Binding a Cytochrome P460 Domain-Containing Protein: Substitutions at a Mixed Interface

The chemical problem here is a site that changes character from one side to the other. The target, a cytochrome P460 domain-containing protein from Verrucomicrobiaceae, offers a helix with both charged and greasy side chains, a strand with a row of hydrophobic residues next to a lysine, and loops that mix an exposed tryptophan with glycines and polar backbone. A small binder has to satisfy all three at once, matching charge with opposite charge and grease with grease.

Target sequence: MKSLLLALSGLCALFASCAGPTCWSGGIPLRDIEERARTQAVVDFGDTSNAQVFRGLAHPDAQKATYESQVKKGGWKEIEGFKFFEEPVDVPRESLDQVFALYADPDSHQAWGPKTKCAGFHPDYAVVWSSGGTRRVLQLCYGCHEWKFFGPGGMLLTDISEKAYFGPLTRKWLKKPR

Starting binder sequence: MTPGTIYDARLYPDESSRAKPEQRLKAVVLSDDDATATFQNVDTGETFEVPLPYALFAEYDGKRYFILLEPVD

Predicted complex (target, then binder):
């Protein structure tokens, strides 16, 4: 009986990469300002049909030796301040369309808040596209449950809600690395 | 944003998940013209601007901050 409960508790803990009350801002909803920003960011997506996905290098603090080896090897480029492998990831168009739809859902966002358990923002993926001749970037950090959108208005940072994070985003569309 | 609304503004040196606010202040909205919201620090009277719509950064006291605004009811 106790061993089964411990095993189930262990499985539940694996879904909380930032365990504790401050893992992902504690569920603070978007306010009028952040919701206005999210709404405009979705408008600023423009035409997403040329989007490509790039896989981030290893975390420079949590996986330092791997990161340093990857940097030395080359075959990476910088996208909005972080390093990504140059070769795009093969992601089905339907999956990528679902990622964009997920971002457009206001329930996928929570207000950014400080976190105590993540090693700092480090994107696992960047989605990169152009619309009207200018670049858009969506970076996803699964360790911190955060995403950054870079568009005409600059950068928008929100937390990925529990609903969005523990759904198909991380399990199907843009699977957690390794 | 409606003029007269008061926010608890937290000013961070950057958007790092481990960043802590360097400053916290109460800011009242003076104006919002869809491109820029103008705020005033309630305690000092100092004004500052927040570019819209993303409302993520402010120049305050000669320095650029990542800003979080929480309404005060």
């Amino acid at each position: 009986m106790k061993s089964l409960l411990l095993a189930l508790s262990g499985l539940c803990a694996l879904f909380a990469s930032c365990a504790g009350p401050t893992c992902w801002s504690g569920g603070i909803p978007l306010r009028d300002i952040e919701e206005r920003a999210r709404t405009q960011a979705v408008v600023d997506f423009g035409d997403t049909s040329n989007a490509q996905v790039f896989r981030g290098l290893a975390h420079p603090d949590a996986q330092k030796a791997t990161y340093e080896s990857q940097v030395k090897k080359g075959g990476w480029k910088e996208i909005e301040g972080f390093k990504f492998f140059e070769e795009p990831v093969d992601v089905p168009r339907e999956s990528l369309d679902q990622v964009f739809a997920l971002y457009a859902d206001p329930d996928s966002h929570q207000a950014w808040g400080p976190k105590t358990k993540c090693a700092g923002f480090h994107p696992d993926y960047a989605v990169v596209w152009s619309s009207g001749g200018t670049r858009r970037v969506l970076q996803l950090c699964y360790g911190c449950h955060e995403w950054k959108f870079f568009g005409p208005g600059g950068m928008l940072l929100t937390d990925i809600s529990e609903k969005a994070y523990f759904g198909p985003l991380t399990r199907k569309w843009l699977k957690k690395p390794r | 944003m409606t003029p007269g609304t008061i926010y608890d503004a937290r000013l961070y040196p950057d958007e790092s998940s481990r960043a802590k606010p360097e400053q916290r202040l109460k800011a009242v909205v003076l104006s919002d013209d869809d491109a820029t919201a103008t705020f005033q620090n309630v305690d000092t009277g100092e004004t500052f601007e927040v570019p819209l719509p993303y409302a993520l950064f402010a120049e305050y006291d000669g320095k650029r901050y990542f800003i979080l605004l929480e309404p005060v009811d």

The structures and the outcomes are both computed, not measured: each effect comes from comparing how a structure prediction model rates the interfaces. Whether any of these designs really binds is unknown.

The starting binder is the first template. Its Tyr54 sits among target Gln40, Ala41, Phe149 and Met155 and hydrogen-bonds to Asp44. Its Asp32 and Asp34 pair with target Arg36, and its Phe66 and Leu68 lie against target Trp112. Each mutant below carries two substitutions and is compared with the template of the moment. A mutant that is predicted to do better becomes the next template.

Does the F57Y, E70G variant hold on to the target more tightly?

Result: Seemingly not; its predicted grip is weaker, and the template stays. On binder strand 5, Phe57 rests against target Met155, and Tyr57 loses that contact. On strand 6, Glu70 forms a salt bridge with target Arg31, while Gly70 has no side chain to offer. New contacts from Pro53, Tyr54 and Ala55 do not make up the difference. The lost charge pair is a likely contributor, though the two substitutions cannot be separated.

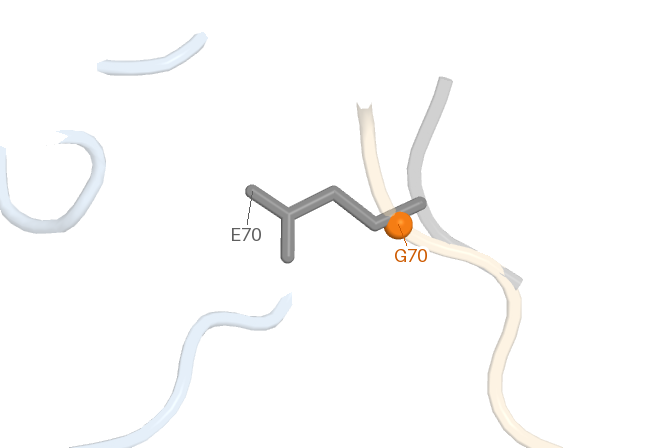
Close-up of E70G, with the old binder laid onto the new pose (old side chain gray, new one orange); no target residue is close enough to be drawn. Each close-up shows one of several predicted models, with close polar atoms joined by dashes; the text goes by what most predictions agree on, which may be fewer bonds.

I hope you don't mind my asking, but do Y12F and E70D together reduce how well the binder holds onto the target?

Result: No, the predicted hold becomes firmer, and this mutant is the new template. Tyr12, on strand 1, lies against target Trp112; Phe12 keeps that contact and adds target Pro114. Asp70 keeps the salt bridge with target Arg31 that Glu70 had. Perhaps a ring without a hydroxyl suits this greasy patch better, but the gain belongs to the pair.

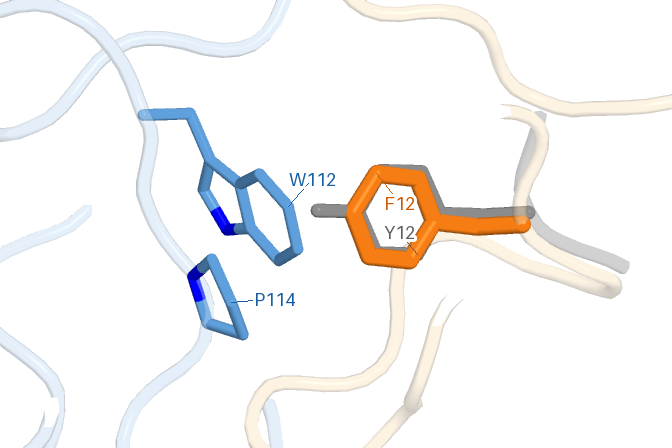
Close-up of Y12F (old side chain gray, new one orange) with target Trp112 and Pro114 in blue.

Would M1K and F57Y disrupt binding to the target?

Result: Yes, binding is predicted to be badly disrupted, and the template stays. Met1, at the loose start of the chain, covers target Ile33, and Phe57 covers target Met155. With Lys1 and Tyr57 in place, the model no longer settles on a reliable placement, so the new contacts cannot be read. A plausible reason is that a charged lysine is a poor partner for an isoleucine.

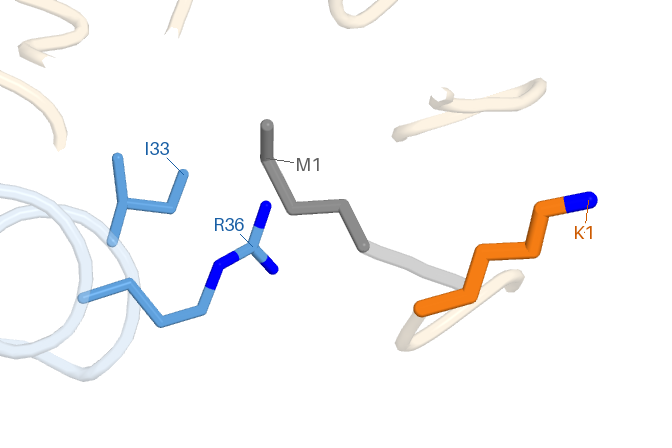
Close-up of M1K with target Ile33 and Arg36.

I'm planning to introduce S16N and D32S. What happens to binding?

Result: Predicted binding decreases, and the template stays. Ser16, in a loop, only grazes target Trp112, and Asn16 only grazes target Phe121. The larger change is on strand 2, where Asp32 has a salt bridge with target Arg36 and Ser32 has no steady contact. Neighboring Asp34 loses its own bridge to Arg36, and Ser17 loses hydrogen bonds to target Lys115 and Glu146. Removing a negative charge that faces an arginine probably costs something here.

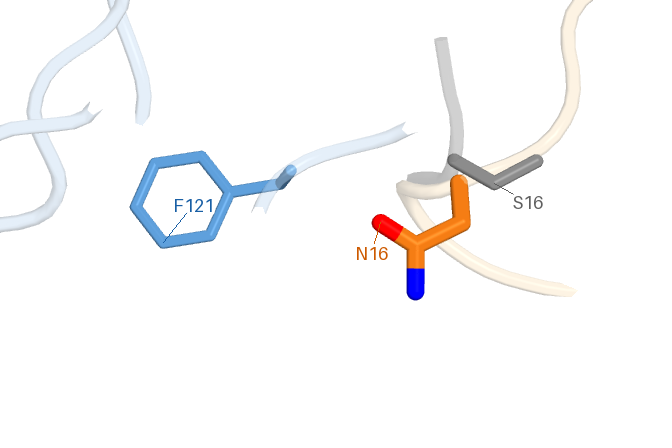
Close-up of S16N with target Phe121.

Describe the change in predicted affinity resulting from E15D with D70E.

Result: Predicted affinity falls sharply, and the template stays. Glu15, in a loop, pairs with target Lys148 and lies along Met155 and Leu157. Asp70 pairs with target Arg31. Both substitutions keep the negative charge and change only the side chain's length, yet the model finds no dependable pose. The contacts do not explain why, and neither substitution can be singled out.

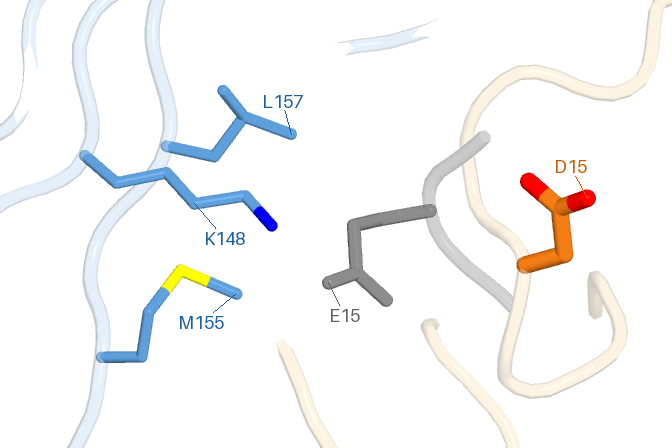
Close-up of E15D, laid onto the earlier design's pose, with target Lys148, Met155 and Leu157.

Would F12W and P53L hurt how this binder sticks to the target?

Result: Yes, the pair is predicted to hurt a great deal, and the template stays. Trp12 still touches target Trp112 and Pro114, as Phe12 does. In the loop before Tyr54, Pro53 sits against target Gln40, while Leu53 turns to Gly153. Elsewhere Tyr7 leaves Ile33, and Ser17 gives up its hydrogen bonds to Lys115 and Glu146. The larger side chains may unsettle their surroundings, since the contacts at position 12 itself look intact.

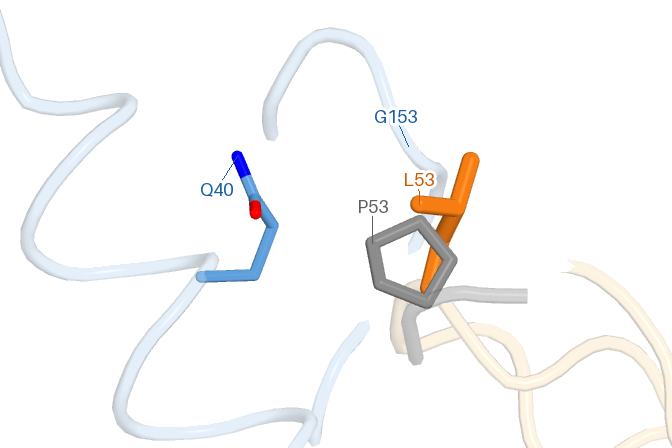
Close-up of P53L with target Gln40 and Gly153.

Does the D8K, S16N variant hold on to the target more tightly?

Result: Seemingly yes; the predicted grip improves, and this mutant becomes the template. Position 8, on strand 1, has no steady target contact as either Asp or Lys. Asn16 lightly touches target Trp112 and Gly120, where Ser16 reaches only the tryptophan. Next door, the side chain of Ser17 gains a hydrogen bond to the backbone of target Phe121. That new bond may be part of the gain, but the contacts do not show what Lys8 contributes.

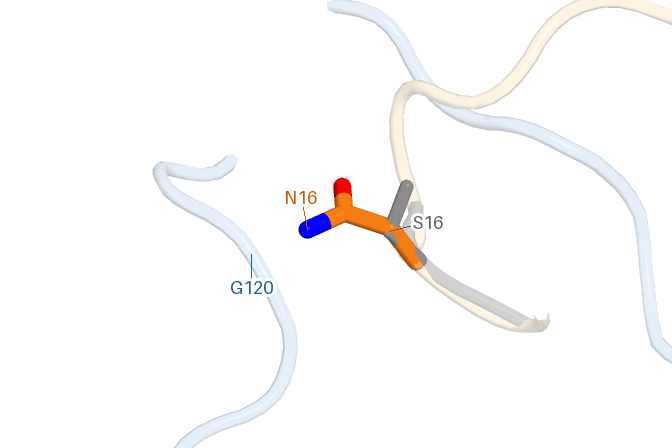
Close-up of S16N with target Gly120.

I hope you don't mind my asking, but do F12N and D34L reduce how well the binder holds onto the target?

Result: Yes, the predicted hold is greatly reduced, and the template stays. Phe12 lies on target Trp112 and Pro114, and Asp34, in a loop, bridges to target Arg36. With Asn12 and Leu34 the predicted pose is no longer trustworthy. The likely reason is a mismatch on both sides: a polar side chain where the target is greasy, and a greasy one where it is charged.

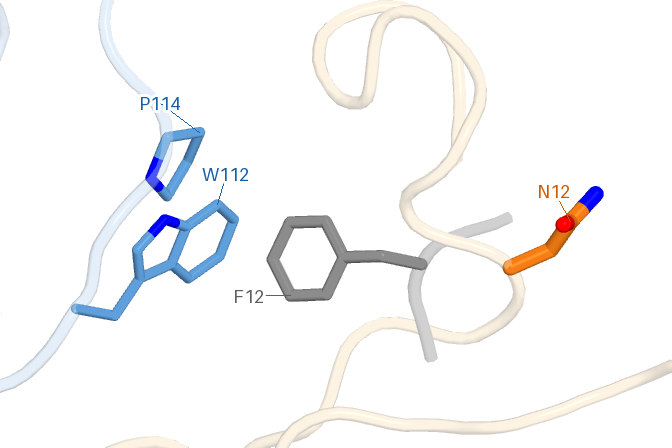
Close-up of F12N, laid onto the earlier design's pose, with target Trp112 and Pro114.

Would F12I and D32M disrupt binding to the target?

Result: Yes, predicted binding is severely disrupted, and the template stays. Phe12 is again taken away from target Trp112 and Pro114, this time for a side chain that is greasy but not aromatic. Asp32 gives up its salt bridge with target Arg36 for an uncharged methionine. The model offers no reliable pose. Losing the ring and losing the charge could each matter, and this mutant cannot divide the blame.

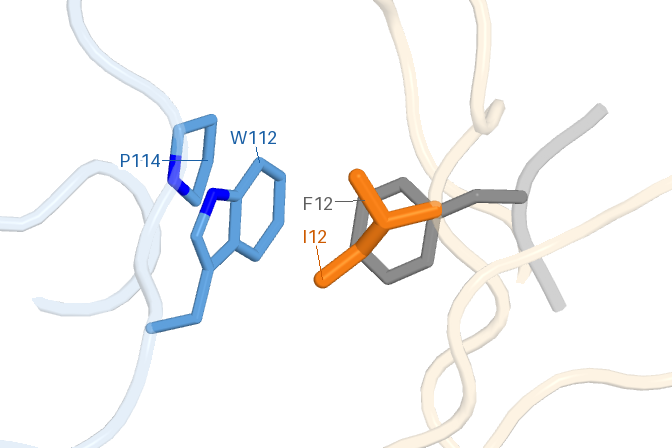
Close-up of F12I with target Trp112 and Pro114.

I'm planning to introduce S17W and D70E. What happens to binding?

Result: Predicted binding decreases dramatically, and the template stays. Ser17 is a busy loop residue: its backbone hydrogen-bonds with the backbone of target Lys115, and it also bonds to the backbone of Phe121 and to Glu146. Trp17 cannot be placed with confidence, and nor can Glu70. Tryptophan is far bulkier than serine and lacks its hydroxyl, so it probably fits poorly in this spot.

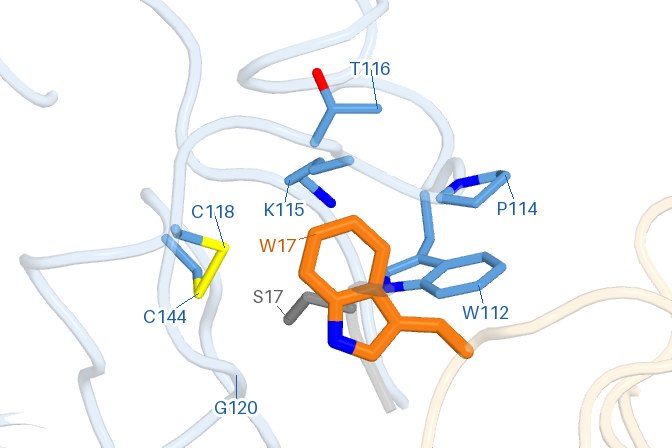
Close-up of S17W, laid onto the earlier design's pose, with target Trp112, Pro114, Lys115, Thr116, Cys118, Gly120 and Cys144.

Describe the change in predicted affinity resulting from E15S with L56Q.

Result: Predicted affinity rises, and this mutant is the new template. Glu15 has a salt bridge with target Lys148 and touches Met155 and Leu157; Ser15 keeps only a hydrogen bond to Lys148. In the loop after Tyr54, Leu56 covers target Met155, Leu156 and Leu157, while Gln56 keeps only Leu156. Phe66 picks up Met155. Both positions lose contacts, so the contacts alone do not account for the improvement.

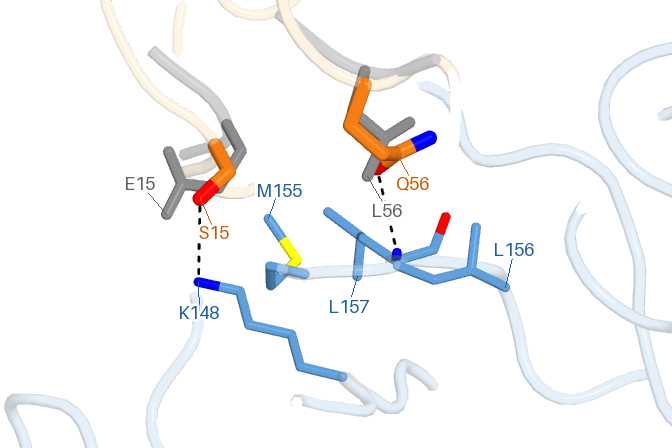
Close-up of E15S and L56Q with target Lys148, Met155, Leu156 and Leu157.

Would M1D and P53I hurt how this binder sticks to the target?

Result: Yes, they are predicted to hurt badly, and the template stays. Met1 sits against target Ile33, but Asp1 only brushes Ile33 and Arg36. Pro53 contacts Gln40, whereas Ile53 shifts to Gly153. Tyr7 also leaves Ile33, Asp34 loses its bridge to Arg36, and Phe66 loses Met155. A charged side chain is probably a weak replacement for methionine beside Ile33, though P53I may share the cost.

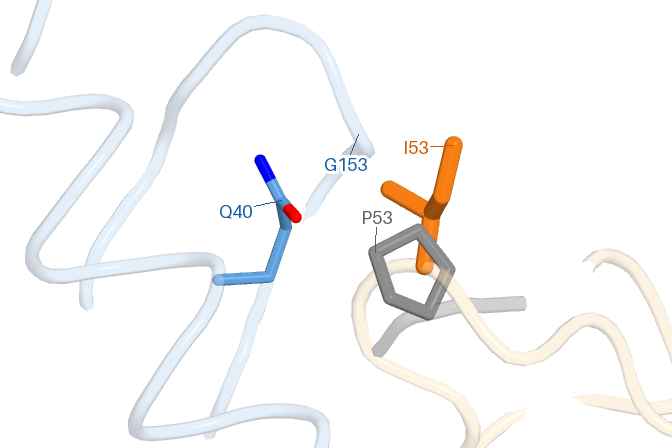
Close-up of P53I with target Gln40 and Gly153.

Does the D32Y, P53L variant hold on to the target more tightly?

Result: Seemingly not; its predicted grip loosens, and the template stays. Tyr32 has no steady contact with the target, so the salt bridge from Asp32 to Arg36 is gone. Leu53 does keep Gln40 and adds Gly153, and Arg18 gains Thr116, but Pro71 lets go of Arg31. The missing negative charge opposite Arg36 is the likelier weakness, as position 53 gains contact here.

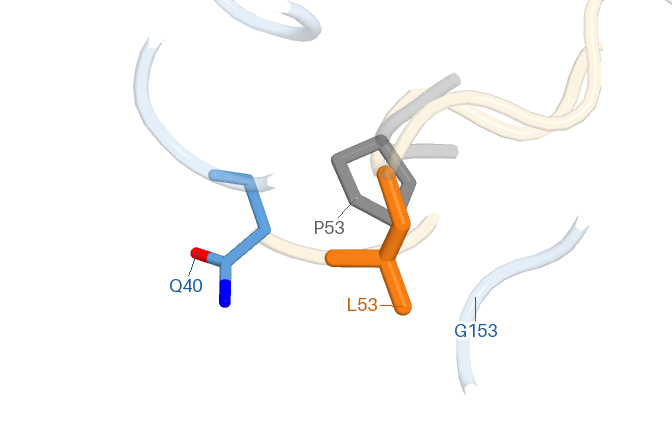
Close-up of P53L with target Gln40 and Gly153.

I hope you don't mind my asking, but do S17T and Q56D reduce how well the binder holds onto the target?

Result: Yes, the predicted hold is heavily reduced, and the template stays. In this template Ser17 touches target Gly120 and Cys144 besides making its hydrogen bonds, and Gln56 lies against target Leu156. Thr17 keeps a hydroxyl but is larger, and Asp56 brings a negative charge beside a leucine. No dependable pose emerges. The charge near a greasy strand is one plausible cause, and the added size at 17 is another.

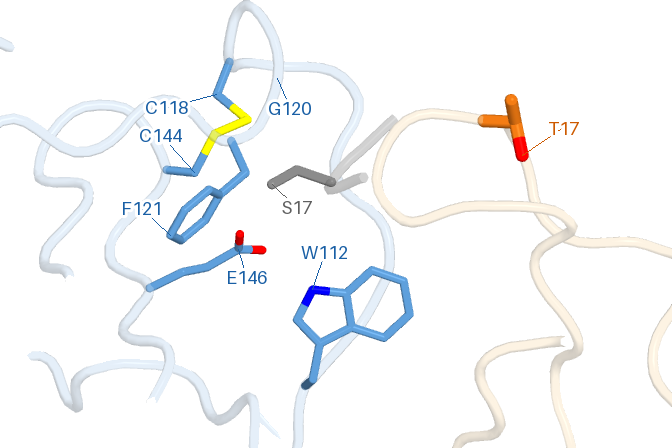
Close-up of S17T, laid onto the earlier design's pose, with target Trp112, Cys118, Gly120, Phe121, Cys144 and Glu146.

Would L69Y and P71T disrupt binding to the target?

Result: Yes, binding is predicted to weaken, and the template stays. Both residues are near the end of strand 6. Tyr69 keeps what Leu69 has, a hydrogen bond from its backbone to target Arg31 and contact with Ile33. Thr71 trades Pro71's contact with Arg31 for a hydrogen bond to it. Little is visibly lost, so the contacts do not explain the decline.

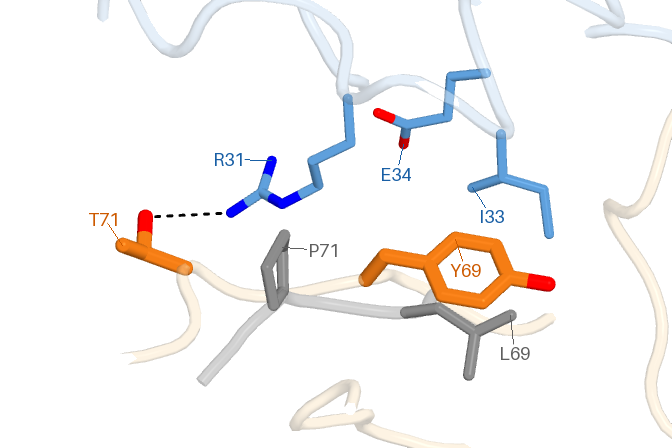
Close-up of L69Y and P71T with target Arg31, Ile33 and Glu34.

I'm planning to introduce L52P and Y54F. What happens to binding?

Result: Predicted binding decreases by a wide margin, and the template stays. Leu52 hardly meets the target, but Tyr54 is central, touching Gln40, Ala41, Phe149, Gly153, Gly154, Met155 and Leu156 and hydrogen-bonding to Asp44. Phe54 has no hydroxyl to make that bond, which may be part of the problem. The model gives no reliable pose, and a new proline two residues away could also disturb the loop.

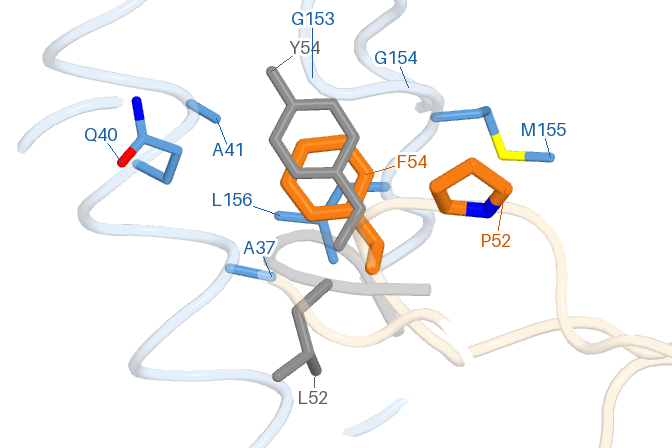
Close-up of Y54F and L52P with target Ala37, Gln40, Ala41, Gly153, Gly154, Met155 and Leu156.

Describe the change in predicted affinity resulting from Y7F with F66I.

Result: Predicted affinity falls steeply, and the template stays. Phe7 loses the contact that Tyr7 has with target Ile33. On strand 6, Phe66 spans target Trp112, Met155 and Leu157, while Ile66 keeps only Trp112. The salt bridges from Asp32 and Asp34 to Arg36 vanish too, as does Ser17's bond to Glu146. The smaller, non-aromatic side chain at 66 probably covers less of the greasy surface.

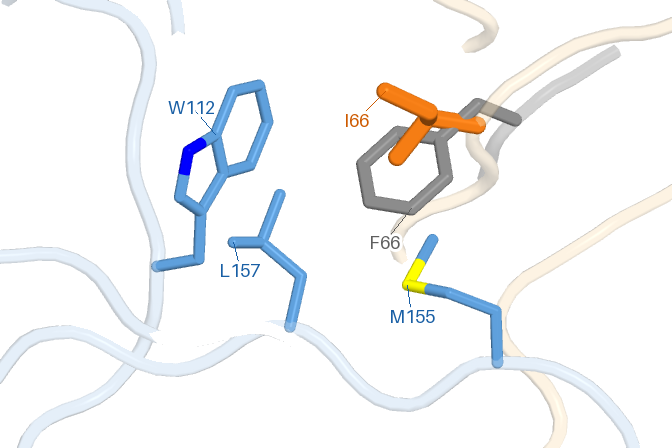
Close-up of F66I with target Trp112, Met155 and Leu157.

The best design overall is therefore the template that carries Y12F, E70D, D8K, S16N, E15S and L56Q, and it is predicted to bind far better than the starting binder.

Final binder sequence: MTPGTIYKARLFPDSNSRAKPEQRLKAVVLSDDDATATFQNVDTGETFEVPLPYAQFAEYDGKRYFILLDPVD

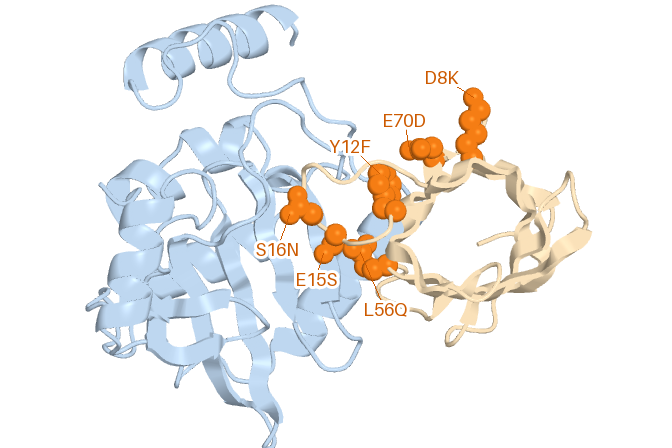
The whole final complex, target pale blue and binder pale orange, with the side chains that differ from the start shown as orange spheres.

What does this target want from a binder? Beside target Trp112 and Pro114, the predictions favor an aromatic residue at position 12. Phenylalanine does best there, and the mutants with tryptophan, asparagine or isoleucine all fall far behind, each with a second substitution. Phe66 and Phe57 serve the neighboring greasy strand, and no replacement tried at either is favored.

Opposite the arginines, the predictions favor negative charge: Asp32 and Asp34 for Arg36, and Asp70 for Arg31. Serine, methionine and tyrosine at 32 all accompany losses. The serine case is the most telling, because S16N, its partner there, is also part of a mutant that improves on the same template.

Near target Ile33, Met1 looks better than a charged residue. Position 17 favors a small serine that can hydrogen-bond, and Tyr54 looks worth keeping whole. Pro53 is best left alone on present evidence, though its replacements never appear by themselves.

Next to target Lys148 and Leu156, more contact is not always better: Ser15 and Gln56 together are favored over Glu15 and Leu56, while aspartate at either position appears only in mutants that fare far worse. Because every mutant pairs two substitutions, these lessons are leads to test one at a time.